Engineer: How does a small protein hold on to a surface where arginines and histidines, which need polar partners, sit beside hydrophobic side chains best kept from water? That is the problem posed by this site on a BrnT family toxin from the Terrabacteria group.

The target sequence is: MLYIEELIWDERNIEHIAMHTISRDEVEEVCYSEPLVRRARNELLAVYGQTESGRYLMVFLARRGRGIYYPVTARNMVDSERKAYHRAKGR

The starting design, a 93-residue minibinder, is: MRAAELLAELARNPIVRAVAEASPEARRALAELFEKGFDYAPPGVSLEEFRRRALEKLREEERERPPGETARQRLYRVEDAFLEAIAELEERQ

Structure prediction before any mutation:
Amino acid sequence: MLYIEELIWDERNIEHIAMHTISRDEVEEVCYSEPLVRRARNELLAVYGQTESGRYLMVFLARRGRGIYYPVTARNMVDSERKAYHRAKGR
Amino acid sequence: MRAAELLAELARNPIVRAVAEASPEARRALAELFEKGFDYAPPGVSLEEFRRRALEKLREEERERPPGETARQRLYRVEDAFLEAIAELEERQ
Repeated sequence: MLYIEELIWDERNIEHIAMHTISRDEVEEVCYSEPLVRRARNELLAVYGQTESGRYLMVFLARRGRGIYYPVTARNMVDSERKAYHRAKGR
Repeated sequence: MRAAELLAELARNPIVRAVAEASPEARRALAELFEKGFDYAPPGVSLEEFRRRALEKLREEERERPPGETARQRLYRVEDAFLEAIAELEERQ
């Protein structure tokens, strides 16, 4: 289970996710719920979850310290990811 | 200057820094990406296969490139293609 104490935001990553029509709030909703976490190498995590409105997102997080992560980008899940996500969540 | 661009991105881009710190092969591939475009491979994957995958993803995004894309937005698309290639290669393991 991923423990997040803080997400680091700056002008750059806010602008990056806005390219995909995703807000800071939506990323936080996903990350602070019970997301499905897949570990990529080099302190990168791929995090899958739903926003409060029901959007299915995938977020890449870069570790900045103990419990501290920097959202690099986010996008909507594709169909195969949504199916895998539901299987993992028992839905 | 491509070397200057790499140094600037190392200072401010967490994905670029994380990649550069992962291994000598990853750092070299990243430097080649800034010099030659997309010459990067994560550990456990050949440089040629990673480059091919990343370019494939970038080409898909280029077909839908918005008019007036800035250099920073193009860098974001490169980062997206790079991360997608890592995710796909990890899924196959």

Analyst: Every structure and binding outcome here comes from prediction, and none from measurement. Each mutant is compared with the parent, meaning the best design up to that point, and all substitutions are in the binder.

Engineer: What does Y76D, in helix 5, do?

Analyst: It is predicted to bind far worse. Tyr76 lies against target Arg12, Glu15, His16 and Met19, and hydrogen-bonds to Glu15 and the Arg12 backbone. The mutant cannot be placed reliably on the target, probably because a short carboxylate cannot cover the surface that the ring does.

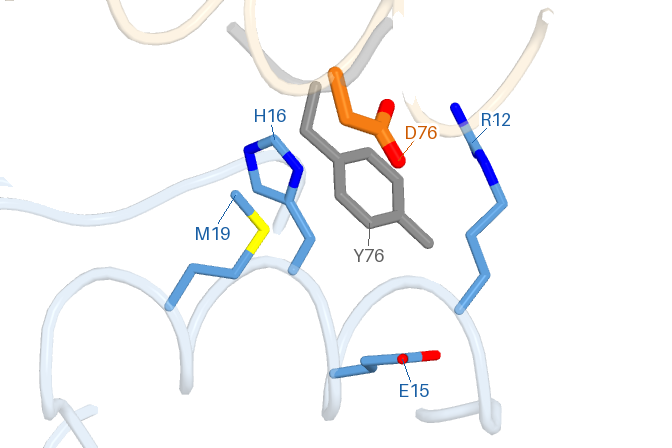
Y76D is shown beside target Arg12, Glu15, His16 and Met19, with the old side chain gray, the new one orange and target residues blue. Dashes in these pictures mark polar contacts in a single prediction; the text counts only contacts that most of the models share.

Engineer: And E79D, one turn along that helix?

Analyst: That is expected to hurt, so the parent stays. Glu79 forms a salt bridge with target Arg12 and both touches and hydrogen-bonds to His16. The mutant has no trustworthy binding geometry. Aspartate keeps the charge but is one methylene shorter, which suggests that reach matters.

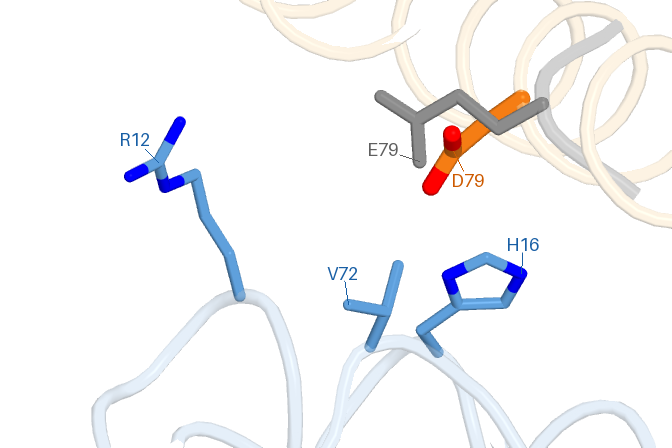
E79D is shown with target Arg12, His16 and Val72.

Engineer: What about L33I in helix 3 with E90Q in helix 5?

Analyst: The pair is superior by the score and becomes the parent. Position 33 has no lasting target contact either way, and Gln90 rests on target Ala40 as Glu90 does. A neutral amide may be easier to shield from water there, but neither substitution is tested alone.

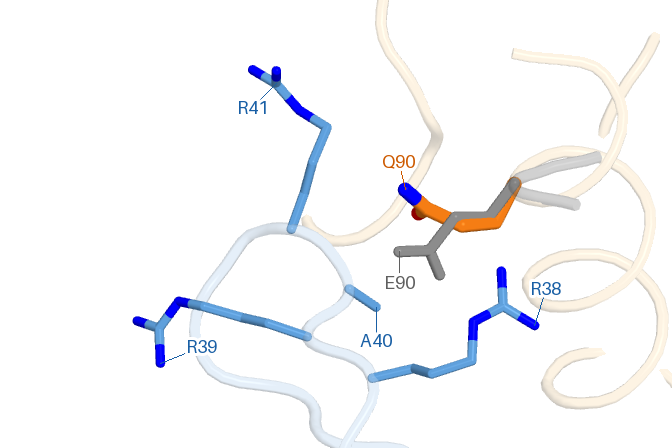
E90Q is shown with target Arg38, Arg39, Ala40 and Arg41.

Engineer: How about Y40W, at the end of helix 3, with A41R in the following loop?

Analyst: Together they are predicted to strengthen binding, and both carry forward. Trp40 keeps the tyrosine's contact with target Leu44, and binder position 41 keeps its backbone hydrogen bond to target Arg41. The larger indole may cover the hydrophobic surface better, though the unchanged contacts leave the cause open.

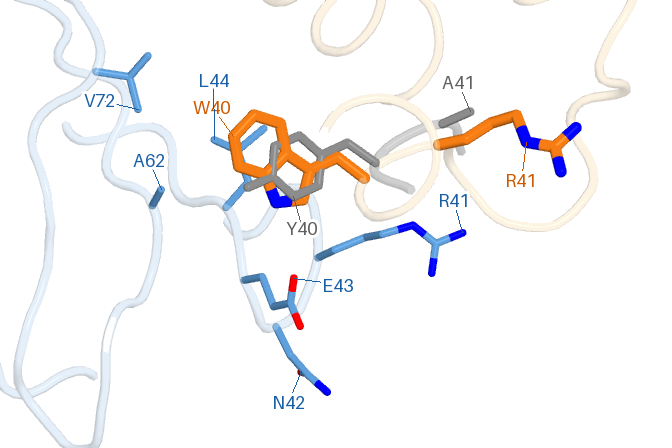
Y40W and A41R are shown with target Arg41, Asn42, Leu44 and Ala62.

Engineer: What happens with R72F, R77M and E79D, all in helix 5?

Analyst: The mutant is far inferior by the score and has no dependable placement. In the parent, Arg72 forms a salt bridge with target Glu15, Arg77 grazes target Met19, and Glu79 lies against target His16 and Val72. E79D is already unfavorable alone in the starting design, and removing the Arg72 charge plausibly adds to the cost.

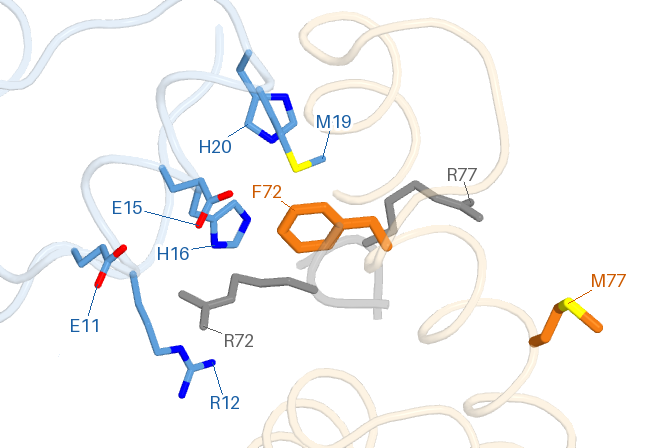
R72F and R77M are laid onto the parent's pose near target Glu15, His16 and Met19.

Engineer: And F34I, in helix 3?

Analyst: It is expected to help, and it is kept. Neither side chain makes steady contact with the target, but binder Leu83 gains a contact with target Thr73. The effect may be indirect, with repacking inside the binder adjusting how helix 5 sits.

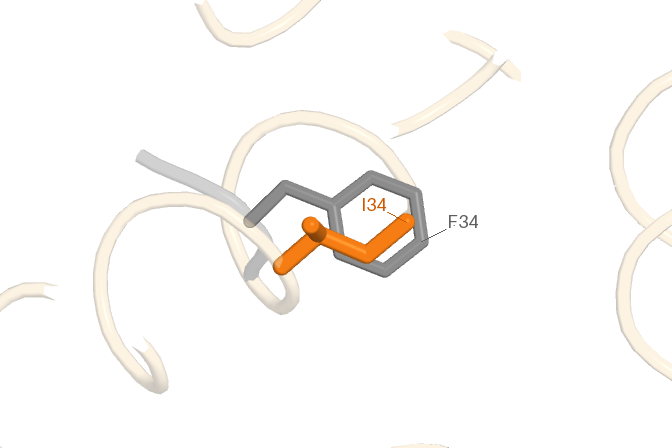
F34I is shown with no target residue near enough to draw.

Engineer: What of K36E in helix 3 with E91A in helix 5?

Analyst: They are predicted to weaken binding greatly. Position 36 has no consistent contact before or after. Glu91 hydrogen-bonds to target Ser80, whereas Ala91 only brushes target Arg38. The binder's Asp39 backbone also switches its hydrogen bond from target Asn42 to target Arg41, and Trp40 loses contact with that asparagine. Either the missing Ser80 bond or this rearrangement could be responsible.

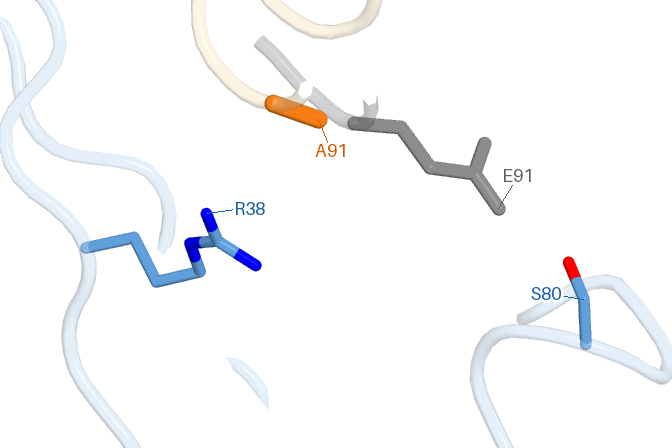
E91A is shown with target Arg38 and Ser80.

Engineer: How do Y76N and E84L fare, both in helix 5?

Analyst: This mutant is predicted to bind much worse, and its position on the target is uncertain. Asparagine is polar but lacks the ring that Tyr76 lays across the target helix. Leucine cannot replace the salt bridge from Glu84 to target Arg75. Both losses may count.

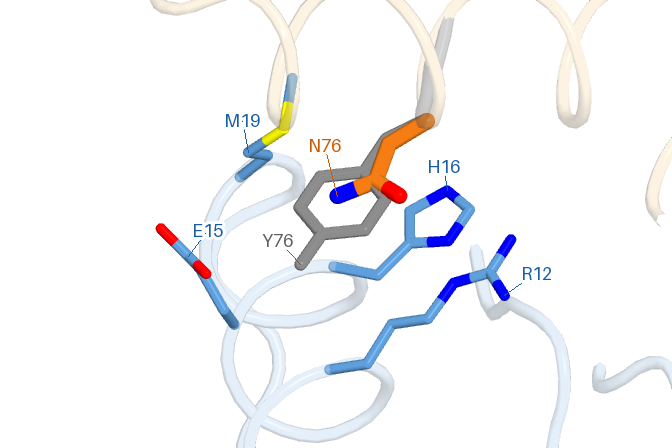
Y76N is laid onto the parent's pose beside target Arg12, Glu15, His16 and Met19.

Engineer: What does Y76D do in the present parent?

Analyst: It is inferior by the score, so tyrosine stays. This time the aspartate can be placed: it forms a salt bridge with target Arg12, touches His16 and Met19, and keeps the backbone hydrogen bond to His16. However, the contacts with target Glu15 disappear, and binder Arg72 loses a salt bridge to target Glu11. A new ion pair apparently does not repay the loss of the tyrosine.

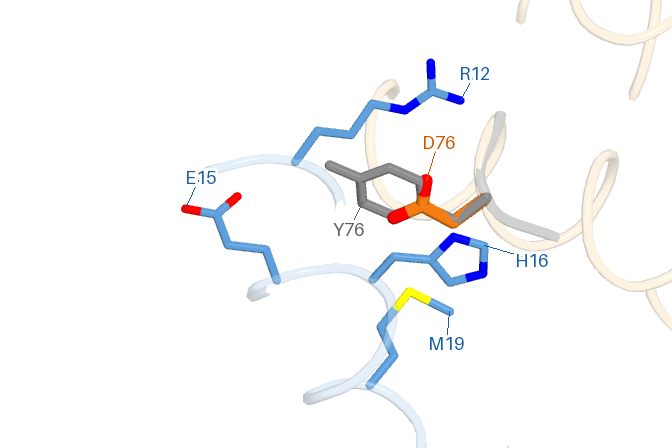
Y76D is shown among target Arg12, Glu15, His16 and Met19.

Engineer: What about I15L in helix 2, P43E in the loop and E88R in helix 5?

Analyst: The combination is predicted to bind better and becomes the parent. Pro43 scarcely reaches target Arg41, while binder Glu43 forms a salt bridge with it. Positions 15 and 88 have no stable target contacts in either form. The new charge pair is the most visible explanation, though it is not isolated from the other substitutions.

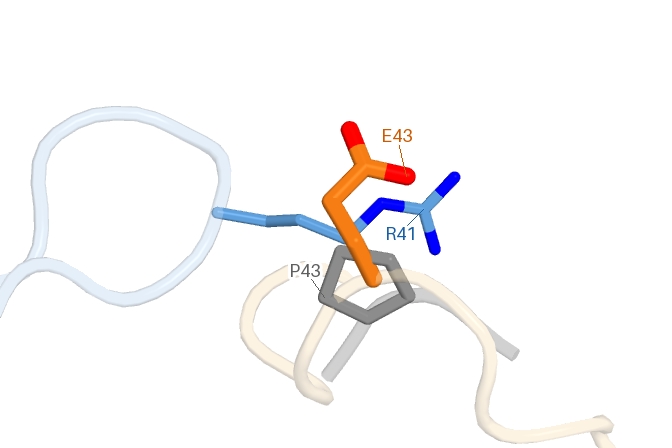
P43E is shown with target Arg41.

Engineer: And A4E in helix 1 with G37A in helix 3?

Analyst: The mutant is about level by the score, and the parent is retained. Neither position engages the target steadily before or after, which fits a neutral result.

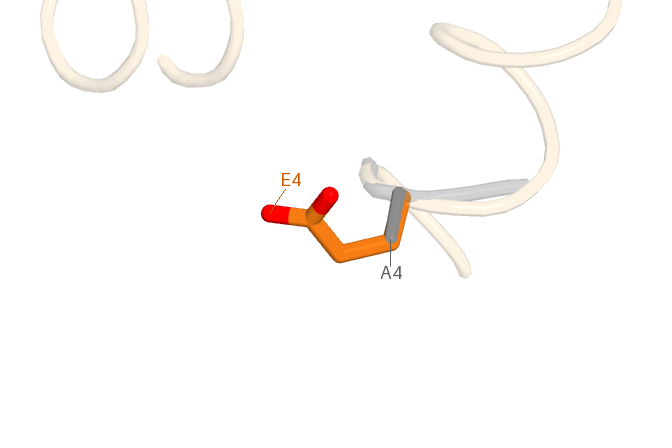
A4E is shown with no target residue within drawing range.

Engineer: What if R41A and E43P restore the starting loop residues?

Analyst: That is expected to hurt badly. Ala41 removes a positive charge from beside target Arg41 and makes a backbone hydrogen bond to it, but Pro43 offers only packing in place of the salt bridge. Binder Trp40 also loses target Ala62, and Glu91 loses its bond to target Ser80. Any relief from repulsion seems outweighed, and the loop may help position other contacts.

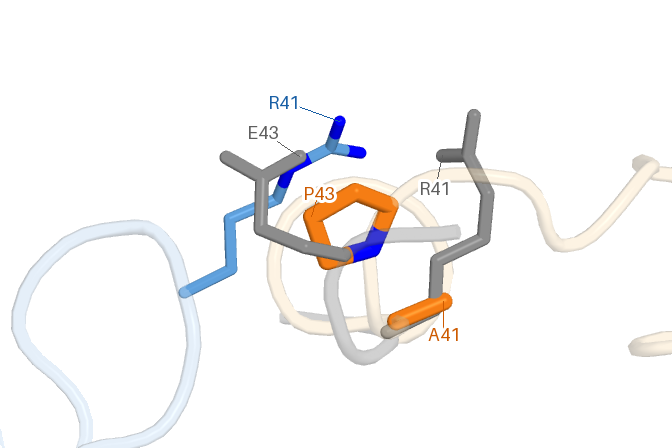
R41A and E43P are shown with target Arg41.

Engineer: How about Y76A with Q90R, far apart along helix 5?

Analyst: They are predicted to weaken binding sharply, and no convincing complex emerges. Alanine removes the Tyr76 ring and its hydrogen bond to target Glu15. In this parent, Gln90 hydrogen-bonds to the backbone of target Arg39 and, through its own backbone, to target Arg38. Another arginine there might be repelled, but its share of the loss is unknown.

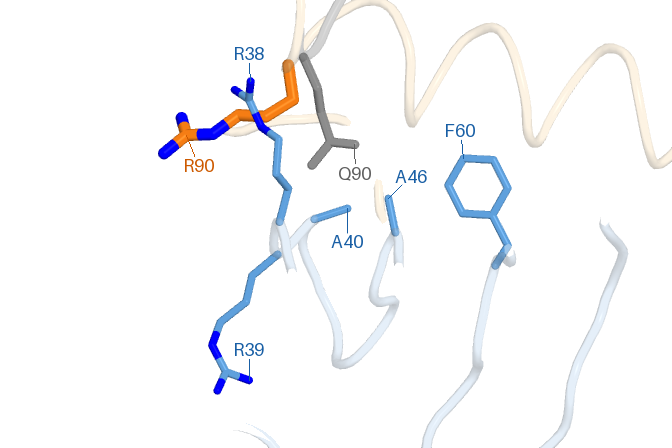
Q90R is laid onto the parent's pose near target Arg38, Arg39 and Ala40.

Engineer: What do R41H and P42H do in the loop?

Analyst: The mutant is predicted to bind worse. Binder Arg41 and Pro42 lie close to target Arg41, whereas neither histidine holds a contact. Binder Asp39 and Trp40 lose target Asn42, and Trp40 also leaves target Leu44, although Lys36 gains a salt bridge with target Glu43. Proline restricts the backbone, so replacing it may loosen this segment, but the two substitutions cannot be separated.

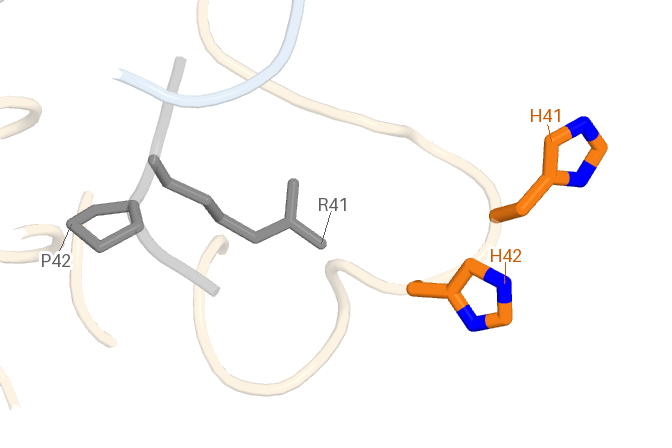
R41H and P42H are shown with the parent laid onto the mutant's pose and no target residue close enough to draw.

Engineer: And Y76F with Q90H?

Analyst: That pair is far inferior by the score. Phe76 covers the same target residues as tyrosine but has no hydroxyl to bond with Glu15. His90 rests on target Ala40 without the glutamine's hydrogen bonds, and binder Asp39 and Trp40 again lose target Asn42. Keeping the ring is not enough in this mutant, though the hydroxyl cannot be given sole blame.

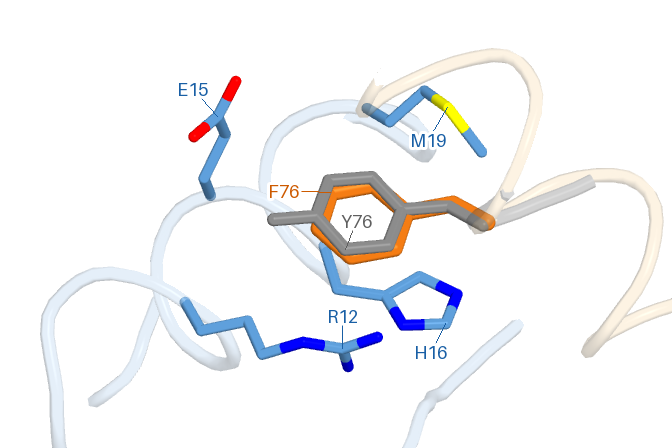
Y76F is shown against target Arg12, Glu15, His16 and Met19.

Engineer: What does D80Y do, in the middle of helix 5?

Analyst: It is expected to hurt severely. Binder Asp80 hydrogen-bonds to target His16, His20 and Thr73, linking a target helix and a strand. With tyrosine, the binder has no reliable docked position. A compact carboxylate probably fits this polar junction, where a large ring would crowd it and break the network.

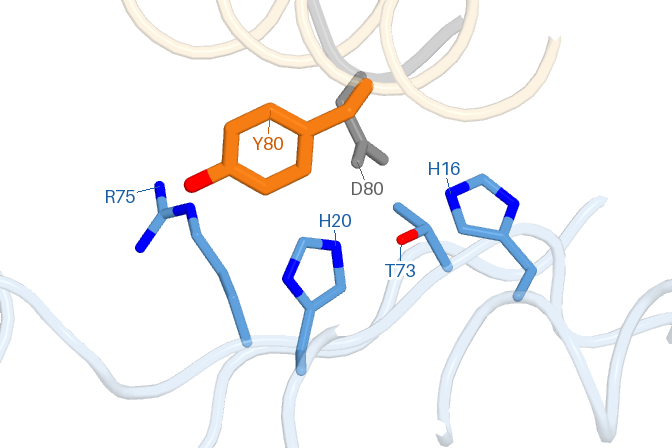
D80Y is laid onto the parent's pose among target His16, His20, Thr73 and Arg75.

Engineer: How does W40M fare together with Y76A?

Analyst: The mutant is predicted to bind far worse, with no well-defined complex. Trp40 lies against target Asn42, Leu44 and Ala62, while Tyr76 covers the target helix, so two separate patches lose their aromatic partners. Given the other results at position 76, this says little about methionine itself.

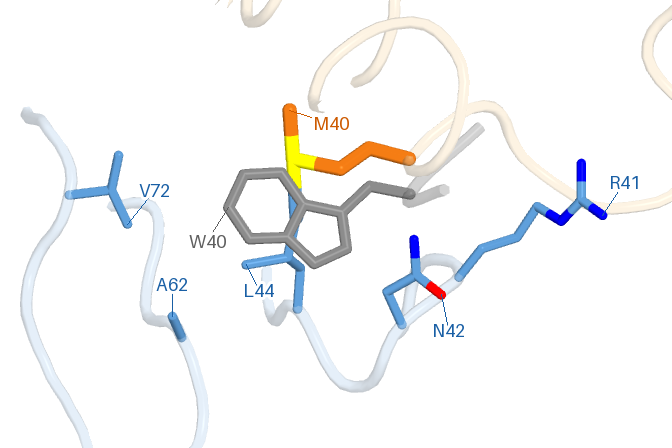
W40M is shown with target Asn42, Leu44 and Ala62.

Engineer: What about P42S in the loop with E91Y in helix 5?

Analyst: They are predicted to weaken binding. Pro42's light touch on target Arg41 and Glu91's bond to target Ser80 both go, and neither replacement finds a steady partner. The binder shifts: its Glu32 pairs with target Arg64, and Lys36 reaches target Glu43 and the Arg63 backbone. These gains apparently do not compensate, as Asp39 and Trp40 lose target Asn42 and Trp40 comes off target Leu44.

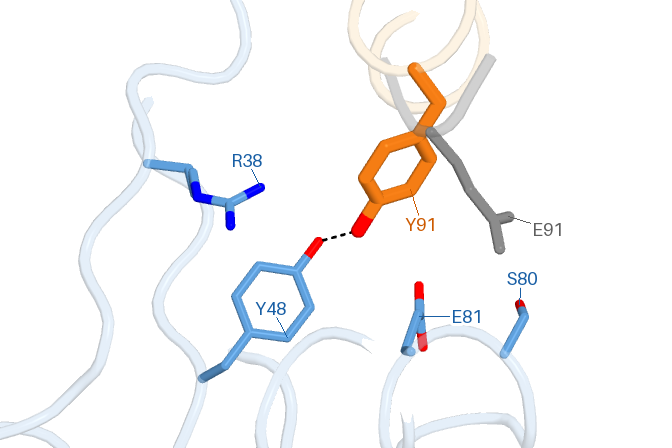
E91Y is shown with target Arg38, Tyr48, Ser80 and Glu81.

Engineer: And R53E in helix 4, with F82M and E84D in helix 5?

Analyst: This mutant is superior by the score, and all three are kept. Asp84 preserves the salt bridge to target Arg75, so a shorter acid can still reach here. Positions 53 and 82 make no persistent target contact before or after. The contacts do not explain the gain.

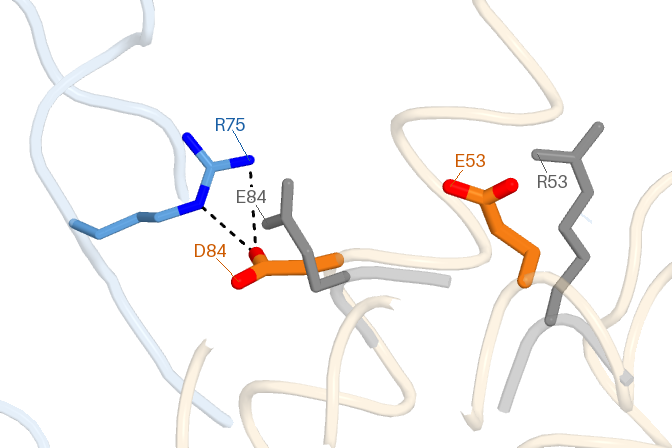
E84D and R53E are shown with target Arg75.

Engineer: Which design is best overall?

Analyst: That one, which is predicted to bind far better than the start, with a confidently modelled interface. It carries I15L, L33I, F34I, Y40W, A41R, P43E, R53E, F82M, E84D, E88R and E90Q.

Its sequence is: MRAAELLAELARNPLVRAVAEASPEARRALAEIIEKGFDWRPEGVSLEEFRREALEKLREEERERPPGETARQRLYRVEDAMLDAIARLQERQ

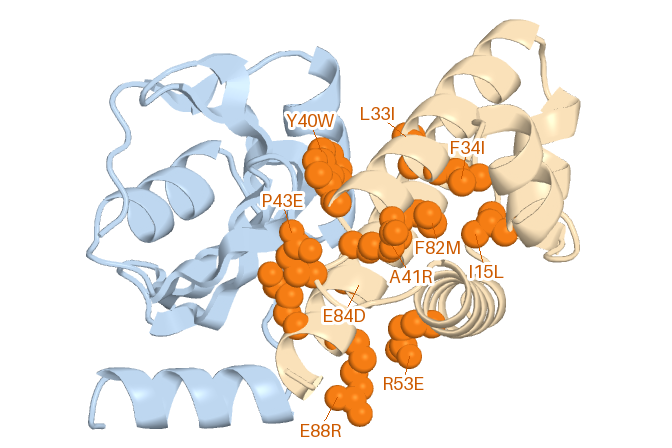
The final complex is shown with the target pale blue, the binder pale orange and side chains that differ from the start as orange spheres.

Engineer: So what does this target want from a binder?

Analyst: The predictions favor a helix that combines an aromatic anchor with well-placed acids. The clearest cases are tyrosine at binder position 76, covering the target helix and bonding to Glu15; glutamate at 79, long enough for target Arg12 and His16; and aspartate at 80, among target His16, His20 and Thr73. Around these, binder Arg72 pairs with target Glu15, either acid at 84 pairs with target Arg75, and Gln90 and Glu91 supply hydrogen bonds. Binder Leu83, Ile86 and Ala87 cover the hydrophobic patch around target Leu44 and Phe60, though no mutant tests them.

At the second patch, the favored designs have tryptophan at 40 against target Leu44, then arginine and proline, and glutamate at 43 facing target Arg41, all supported only by combined substitutions. The predictions argue against small side chains at 76, a shorter acid at 79, a bulky ring at 80, and changes that pull binder Asp39 and Trp40 away from target Asn42 and Leu44.